User: The target is a resolvase/invertase-type recombinase catalytic domain-containing protein from Bacillales.

Target sequence: MKAIYVRVSTEEQAIKGSSIDSQIEACVKKAGTTNVLKYADEGFSGELLERPALNRLREDARKGLITELICYDPDRLSRKLMNQLIIDDELRKKGIVLTFVNGEYADSPEGQLFFFNERSHF

Starting nanobody: EVQLVESGGGLVQPGRSLTLSCAASGSSLRGYELGWYRQAPGKQRELVAAILVSYTDYADSVKGRFTISRDNAKNSIYLQMNSLRPEDTALYYCARIASTPGEETYWGQGTQVTVSS

Predicted complex (target, then binder):
């Protein structure tokens, strides 16, 4: 089943147009269906890997419930590249496709170099 | 606990229109996937239309004829049914659809739509 992950920080909740609903709508449009598993962390920073809905998503992924994960951009998964790579690796090992509404990992040359170097050390 | 009550069903001639309404009480519909299902005699219940936030999804058999909408202020959803056909005859249910493991789908009791000459 396709899944969506959305996250807003407490600061983002205070900003007009930064609602969790906007991310849900963008991810559902990318999925092409309303029939998705929805994982939402409202009021959580992207600095830490441990978040309630993200933790549940990772467990459900291990159980084989998810075939594709859709997220608005890599920052929604985590503000830290290493944590993005940890999640990506977990999903890939389970055959789960990770899709972003807005771009891919490291859309810039600098980001692509970071991603390549991190994978080279594994 | 959410309670869902459908209304607006009835007997209509082919080619006519109906609007179904579903009012919720006991809990808000905000943030949930909502839908209309139908069950004809001797058939399985099938999804007709669903809405999540403002994104809508439709069964192929009703695309272009049916429109789902929601009104959060009234805690309600609607189904506009145009160009009705005899094969649309069914008991129509609204639902608050489970979207995470461990959630329950909540159903209304249904409203009958009969399309007949």
């Amino acid at each position: 089943m396709k899944a969506i992950y959305v996250r807003v920080s407490t600061e983002e909740q205070a900003i007009k147009g930064s609602s969790i609903d906007s991310q849900i709508e963008a991810c559902v449009k990318k999925a092409g269906t309303t029939n998705v598993l929805k994982y939402a962390d409202e009021g959580f920073s992207g600095e830490l890997l441990e978040r309630p809905a993200l933790n549940r998503l990772r467990e459900d992924a291990r159980k084989g419930l998810i075939t594709e994960l859709i997220c608005y951009d890599p920052d929604r998964l985590s503000r830290k590249l290493m944590n993005q790579l940890i999640i990506d690796d977990e999903l890939r090992k389970k055959g789960i496709v990770l899709t972003f509404v807005n771009g891919e990992y490291a859309d810039s040359p600098e980001g692509q170099l970071f991603f390549f170097n991190e994978r080279s050390h594994f | 606990e959410v309670q869902l009550v459908e209304s607006g069903g009835g007997l209509v001639q082919p080619g006519r229109s109906l609007t179904l309404s579903c009012a919720a009480s006991g809990s808000s519909l905000r943030g949930y996937e909502l839908g209309w299902y139908r069950q004809a005699p001797g058939k399985q219940r099938e999804l007709v239309a669903a809405i999540l936030v403002s994104y809508t999804d439709y069964a192929d058999s009703v695309k272009g004829r049916f429109t789902i909408s929601r009104d959060n202020a009234k805690n309600s959803i609607y189904l506009q049914m145009n160009s009705l056909r005899p094969e649309d005859t069914a008991l129509y249910y609204c639902a608050r659809i489970a979207s995470t493991p461990g959630e329950e789908t909540y159903w209304g009791q249904g409203t009958q739509v009969t399309v007949s000459s």

Expert: All structures and binding outcomes here are computed predictions, not measurements.

User: Numbering each chain sequentially, what comes of giving the nanobody threonine in place of Ile51 and histidine in place of Leu52?

Expert: The mutant ranks far lower than its parent, the starting design, and has no reliable pose. In CDR2, Ile51 only grazes target Thr34, while Leu52 rests against target Ile24, Val28 and Thr34. Histidine may be too polar for that patch, though either substitution could be responsible.

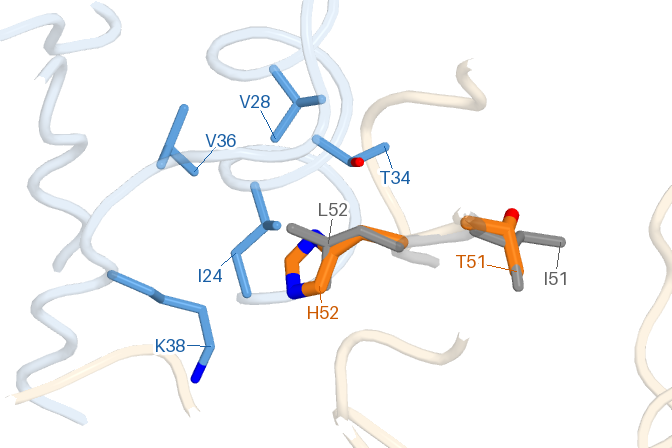
His52 and Thr51 overlaid on the parent's pose near target Ile24, Val28 and Thr34, with old side chains gray, new ones orange and target residues blue. Each close-up shows one of several predicted models, with close polar atoms joined by dashes; only those that persist from model to model count as bonds in the text.

User: What about arginine in place of both Tyr55 and Ser99?

Expert: The modelled interface deteriorates sharply, leaving no dependable placement. Tyr55 in CDR2 covers target Val28, Lys29 and Gly32 through Thr34, while Ser99 in CDR3 forms a backbone-to-backbone hydrogen bond with target Lys38. Flexible, charged arginine may be a poor replacement for the ring.

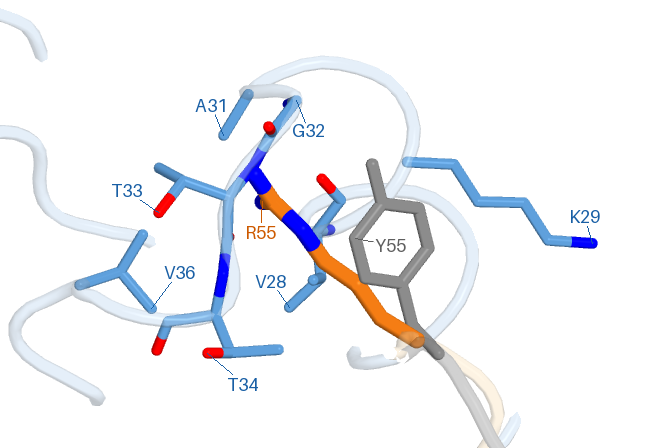
Arg55 superimposed on the parent's pose beside target Val28, Lys29 and Thr34.

User: And tyrosine in place of both Arg30 and Val53?

Expert: This mutant is much less likely to bind, by the model, which cannot place it with confidence. Arg30 in CDR1 forms a salt bridge with target Asp21, and Val53 in CDR2 nestles against target Asp21, Ile24 and Glu25. Lost charge or crowding against that helix could explain the result.

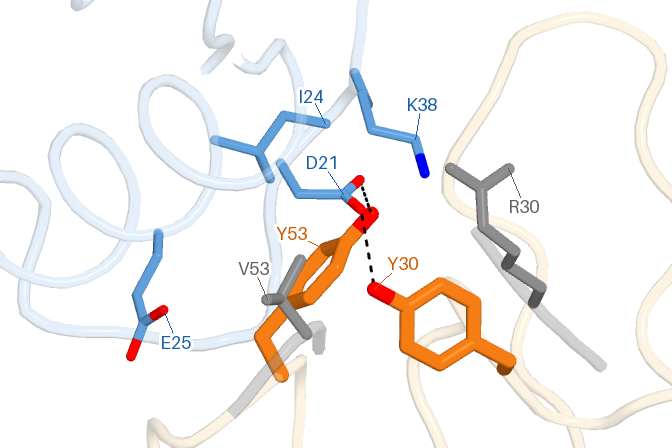
Tyr30 and Tyr53 with target Asp21, Ile24 and Glu25.

User: How about isoleucine in place of Val53, with arginine in place of Tyr55?

Expert: It is far inferior by the score, with no trustworthy pose. Isoleucine adds only one carbon beside the target helix, so suspicion falls on losing Tyr55's broad contact again, although neither substitution is isolated.

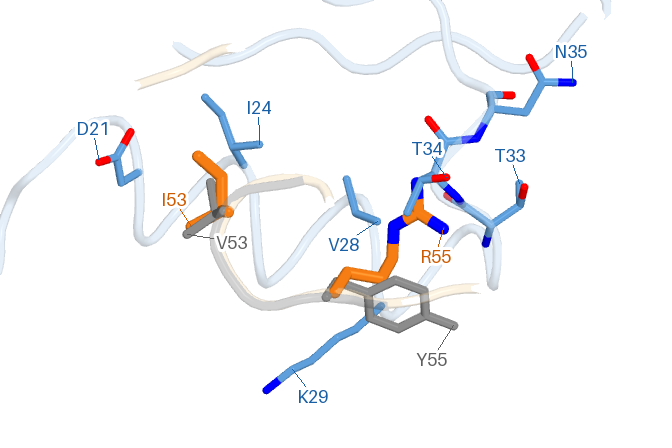
Ile53 and Arg55 laid onto the parent's pose near target Ile24, Val28 and Lys29.

User: What happens with isoleucine in place of Leu52 and arginine in place of Ser99?

Expert: The modelled interface improves, and this mutant becomes the parent. Ile52 keeps leucine's contacts. Arg99 retains the backbone bond to target Lys38 and adds packing and a hydrogen bond with target Asn35, while binder Thr100 gains a bond to that lysine's backbone. Arginine's reach may help, and its acceptance here suggests that replacing Tyr55 hurt the earlier Arg99 mutant.

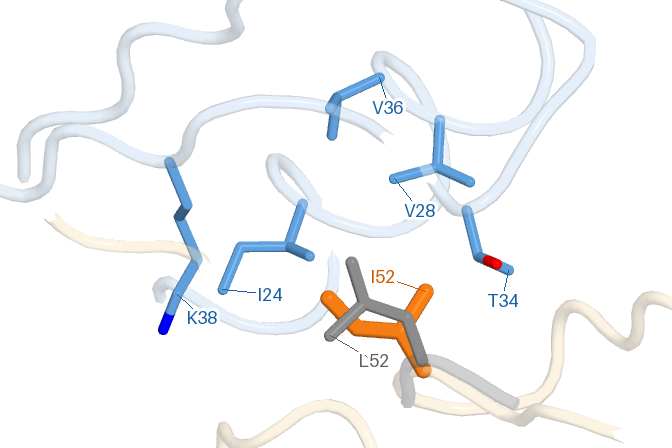
Isoleucine in place of Leu52, with target Ile24, Val28 and Thr34.

User: And leucine in place of Thr100?

Expert: This substitution is predicted to boost binding and is carried forward. Position 100 in CDR3 trades its hydrogen bond to the backbone of target Lys38 for packing against target Leu37 and Tyr39. Binder Arg99 loses its backbone bond too, but reaches target Met1. Nonpolar contact along this strand apparently outweighs those bonds.

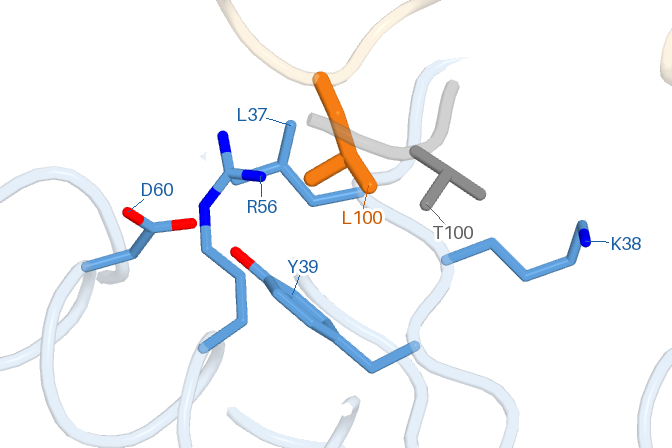
Leucine in place of Thr100, with target Leu37, Lys38 and Tyr39.

User: What does lysine in place of Tyr55 do?

Expert: It is predicted to diminish binding greatly, and no convincing pose emerges. The parent's tyrosine lies across the end of the target helix and hydrogen-bonds to the backbone of target Gly32. Changed alone, it proves important, probably because lysine cannot reproduce that fit.

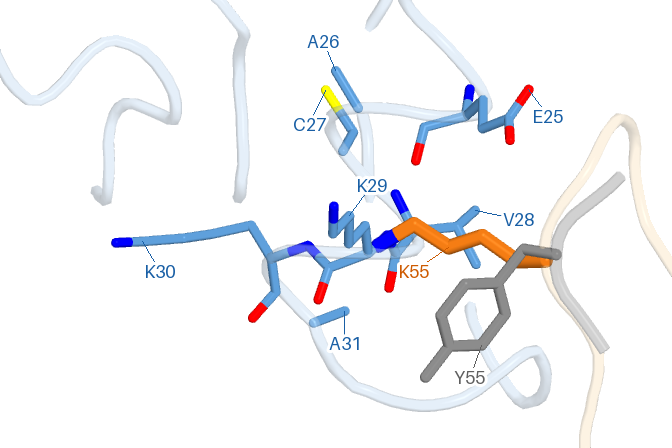
Lys55 overlaid on the parent's pose near target Glu25, Val28 and Lys29.

User: What about leucine in place of Asp57 and asparagine in place of Leu100?

Expert: The mutant ranks far lower, and its placement is uncertain. Asp57 in CDR2 hydrogen-bonds to target Thr33 and touches target Thr34. Leucine's side chain cannot form such a bond, and asparagine presumably suits target Leu37 and Tyr39 less well, so both may contribute.

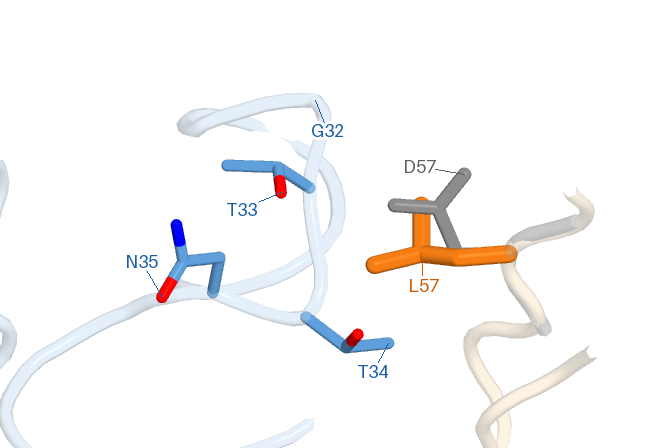
Leu57 superimposed on the parent's pose beside target Thr33 and Thr34.

User: And tryptophan in place of Tyr55, with lysine in place of Leu100?

Expert: By the model, binding becomes much less likely, with no settled pose. Tryptophan is aromatic but may be too large for tyrosine's site around target Gly32, while lysine brings charge to leucine's nonpolar contact. Their effects cannot be separated.

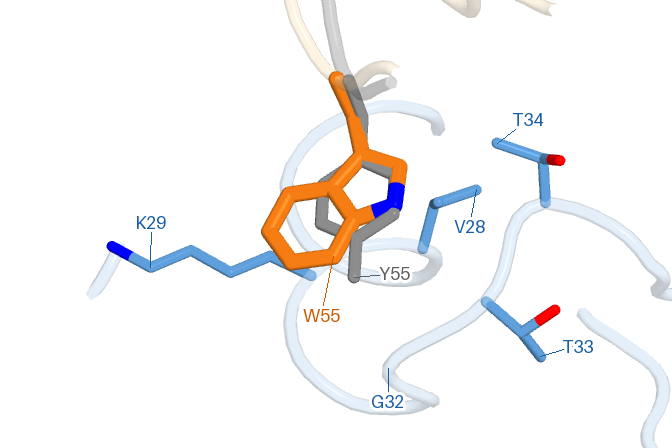
Tryptophan in place of Tyr55, with target Val28, Lys29 and Gly32.

User: How does the nanobody fare with asparagine in place of Arg30 and serine in place of Glu33?

Expert: The modelled interface deteriorates badly. CDR1 loses Arg30's salt bridge to target Asp21, along with Glu33's hydrogen bond and packing at target Thr34. Neither replacement holds a lasting contact, perhaps because both are shorter. Binder Asp57 also loses its bond to target Thr33.

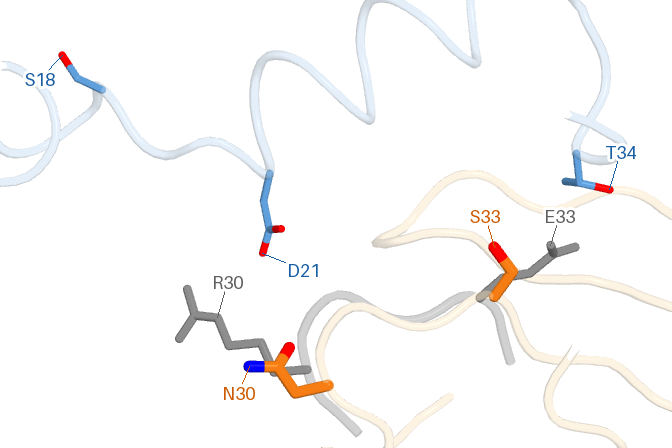
Asn30 and Ser33 with target Asp21 and Thr34.

User: What about lysine in place of Glu33 alone?

Expert: That is far inferior by the score and yields no reliable pose. Glutamate can accept a hydrogen bond from target Thr34, whereas lysine's side chain only donates and might be repelled by target Lys38.

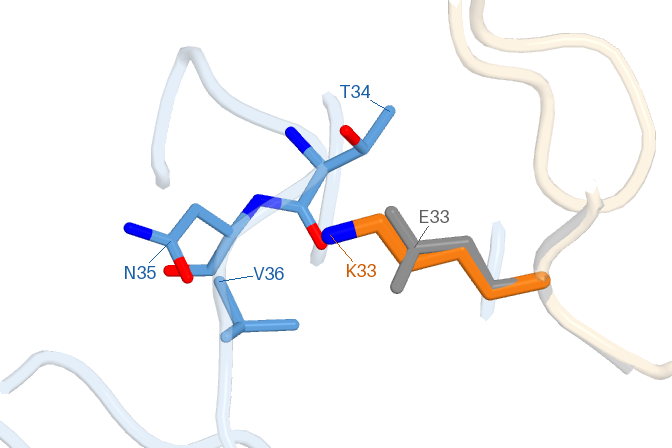
Lys33 laid onto the parent's pose near target Thr34, Asn35 and Val36.

User: And lysine in place of Val53?

Expert: It ranks far lower. Lys53 still touches target Asp21 and Glu25 and bonds to target Ser22, but leaves target Ile24. The pose shifts: binder Arg30 loses its salt bridge, and binder Glu33 exchanges target Thr34 for target Lys38. Despite the acidic neighbours, a compact side chain seems to fit better.

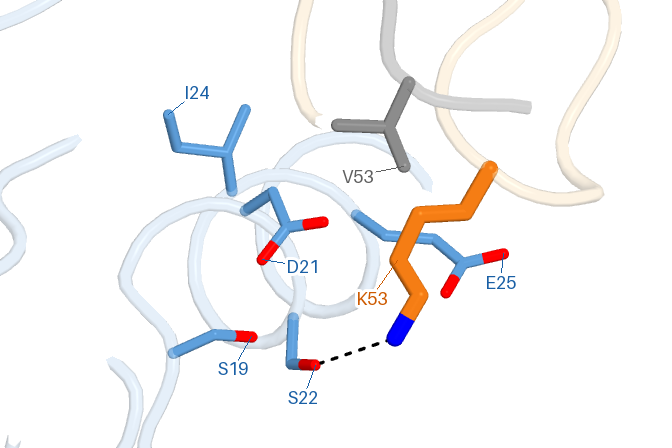
Lysine in place of Val53, with target Asp21, Ser22 and Glu25.

User: What does lysine in place of Thr56 do?

Expert: The ranking is essentially unchanged, so the parent stays. Thr56 in CDR2 only brushes target Thr34, and lysine makes no persistent contact, suggesting that this position contributes little.

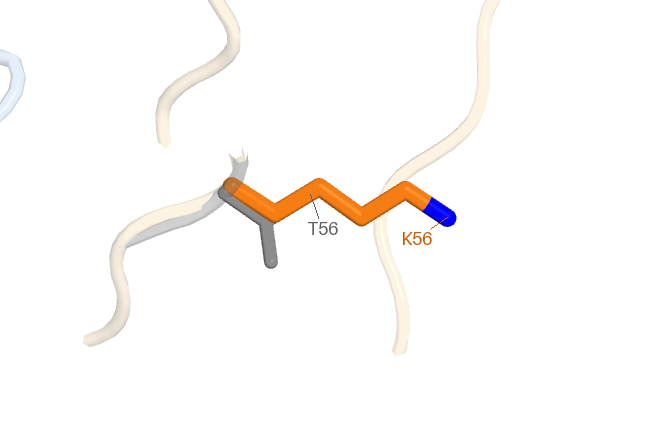
Lysine in place of Thr56, with no target residue close enough to draw.

User: How about glycine in place of Arg30 and valine in place of Ile52?

Expert: The mutant is superior by the score and becomes the parent. The salt bridge to target Asp21 disappears, but the backbone of binder Gly31 now hydrogen-bonds to that aspartate. Val52 keeps the packing against target Val28 and Thr34, while binder Val53 leaves target Ile24. Glycine may let CDR1 settle differently, though neither substitution can be credited alone.

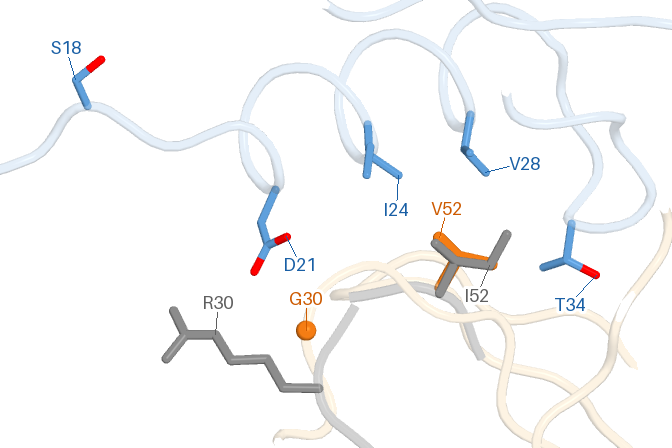
Gly30 and Val52 with target Asp21, Val28 and Thr34.

User: And tyrosine in place of both Gly31 and Leu100?

Expert: The pair is predicted to diminish binding substantially. Tyr31 gives up the backbone bond to target Asp21, instead touching target Ile20 and Ile24 and bonding to target Glu42. Tyr100 keeps target Tyr39 but swaps target Leu37 for Arg56. The rings may disturb other contacts, since binder Glu33 loses its bond to target Thr34 and binder Val52 leaves target Val28.

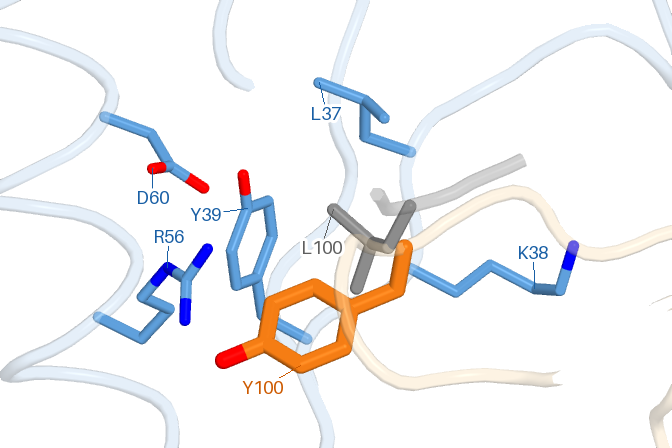
Tyrosine in place of Leu100, with target Leu37, Tyr39 and Arg56.

User: What about glutamine in place of Leu100?

Expert: The mutant ranks lower. Glutamine leaves target Leu37 and Tyr39 to lie against target Lys38 and bond to the backbone of target Ala40. Binder Glu103 gains a salt bridge with that lysine, but binder Glu33 loses target Thr34. The new polar contacts apparently fail to cover the losses.

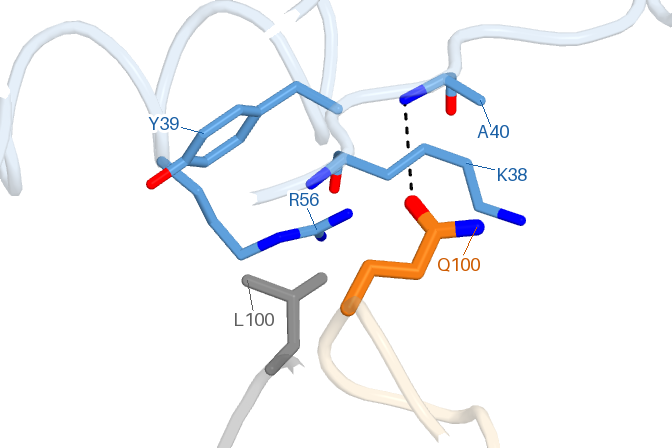
Gln100 near target Lys38, Tyr39 and Ala40, with the parent overlaid on the mutant's pose.

User: And aspartate in place of Glu33, with valine in place of Ile51?

Expert: The modelled interface deteriorates. Asp33 forms a salt bridge with target Lys38 instead of holding target Thr34, perhaps for lack of reach. Binder Gly31 and Tyr55 lose their bonds to target Asp21 and Gly32. Position 51 has no stable contact before or after, though an indirect effect is possible.

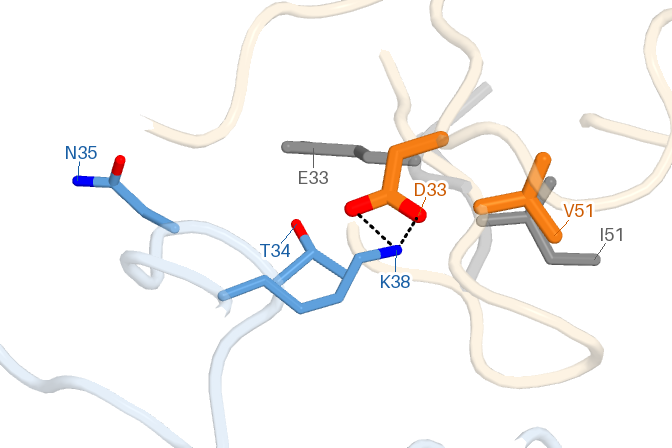
Asp33 and Val51 with target Thr34, Asn35 and Lys38.

User: What comes of arginine in place of Glu33 and threonine in place of Leu100?

Expert: This mutant is far less likely to bind, by the model. Arg33 bonds to target Thr34 and Asn35, but binder Arg99 loses target Asn35 and Met1 and sits near target Lys38, where like charges may repel. Thr100 trades leucine's packing for a bond to that lysine's backbone. Either change could be costly.

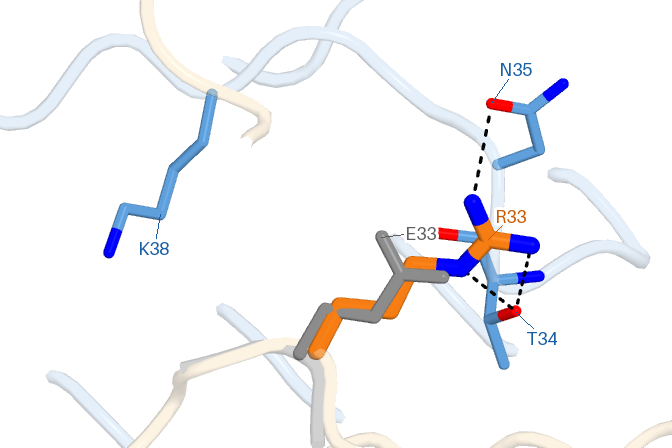
Arginine in place of Glu33, with target Thr34, Asn35 and Lys38.

User: Which design is best overall?

Expert: The one carrying Gly30, Val52, Arg99 and Leu100 ranks far higher than the start, and its interface is confidently predicted.

Final nanobody: EVQLVESGGGLVQPGRSLTLSCAASGSSLGGYELGWYRQAPGKQRELVAAIVVSYTDYADSVKGRFTISRDNAKNSIYLQMNSLRPEDTALYYCARIARLPGEETYWGQGTQVTVSS

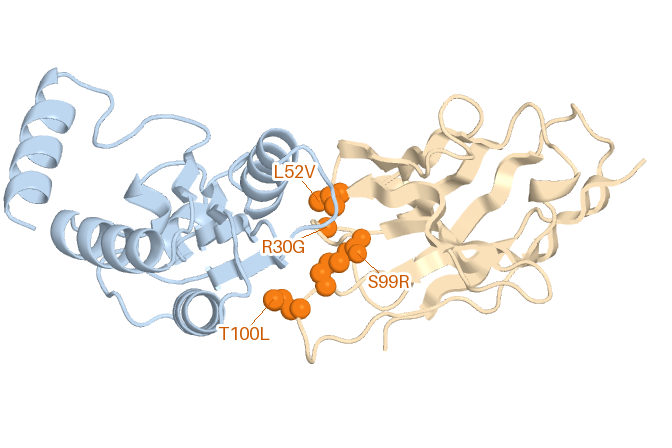
The whole final complex, with the target pale blue, the binder pale orange and side chains that differ from the start as orange spheres.

User: What does this target want from a binder?

Expert: The predictions favor compact nonpolar residues at binder positions 52 and 53, against the target helix from Asp21 to Val28, with binder Ser54 bonding to target Glu25. At the target loop from Gly32 to Thr34, they favor the binder's Tyr55 for broad packing and its Glu33 and Asp57 for hydrogen bonds. In CDR3, they favor a long arginine at 99 reaching target Asn35, and leucine at 100 against target Leu37 and Tyr39. Glycines at binder positions 30 and 31 appear to suit a backbone bond to target Asp21.

Single substitutions give the clearest warnings: avoid lysine at binder positions 33, 53 and 55, and polar threonine or glutamine at 100. Added aromatic bulk also fares poorly, though only paired substitutions show this. In these predictions, new contacts do not compensate when binder Glu33 loses its hold on target Thr34.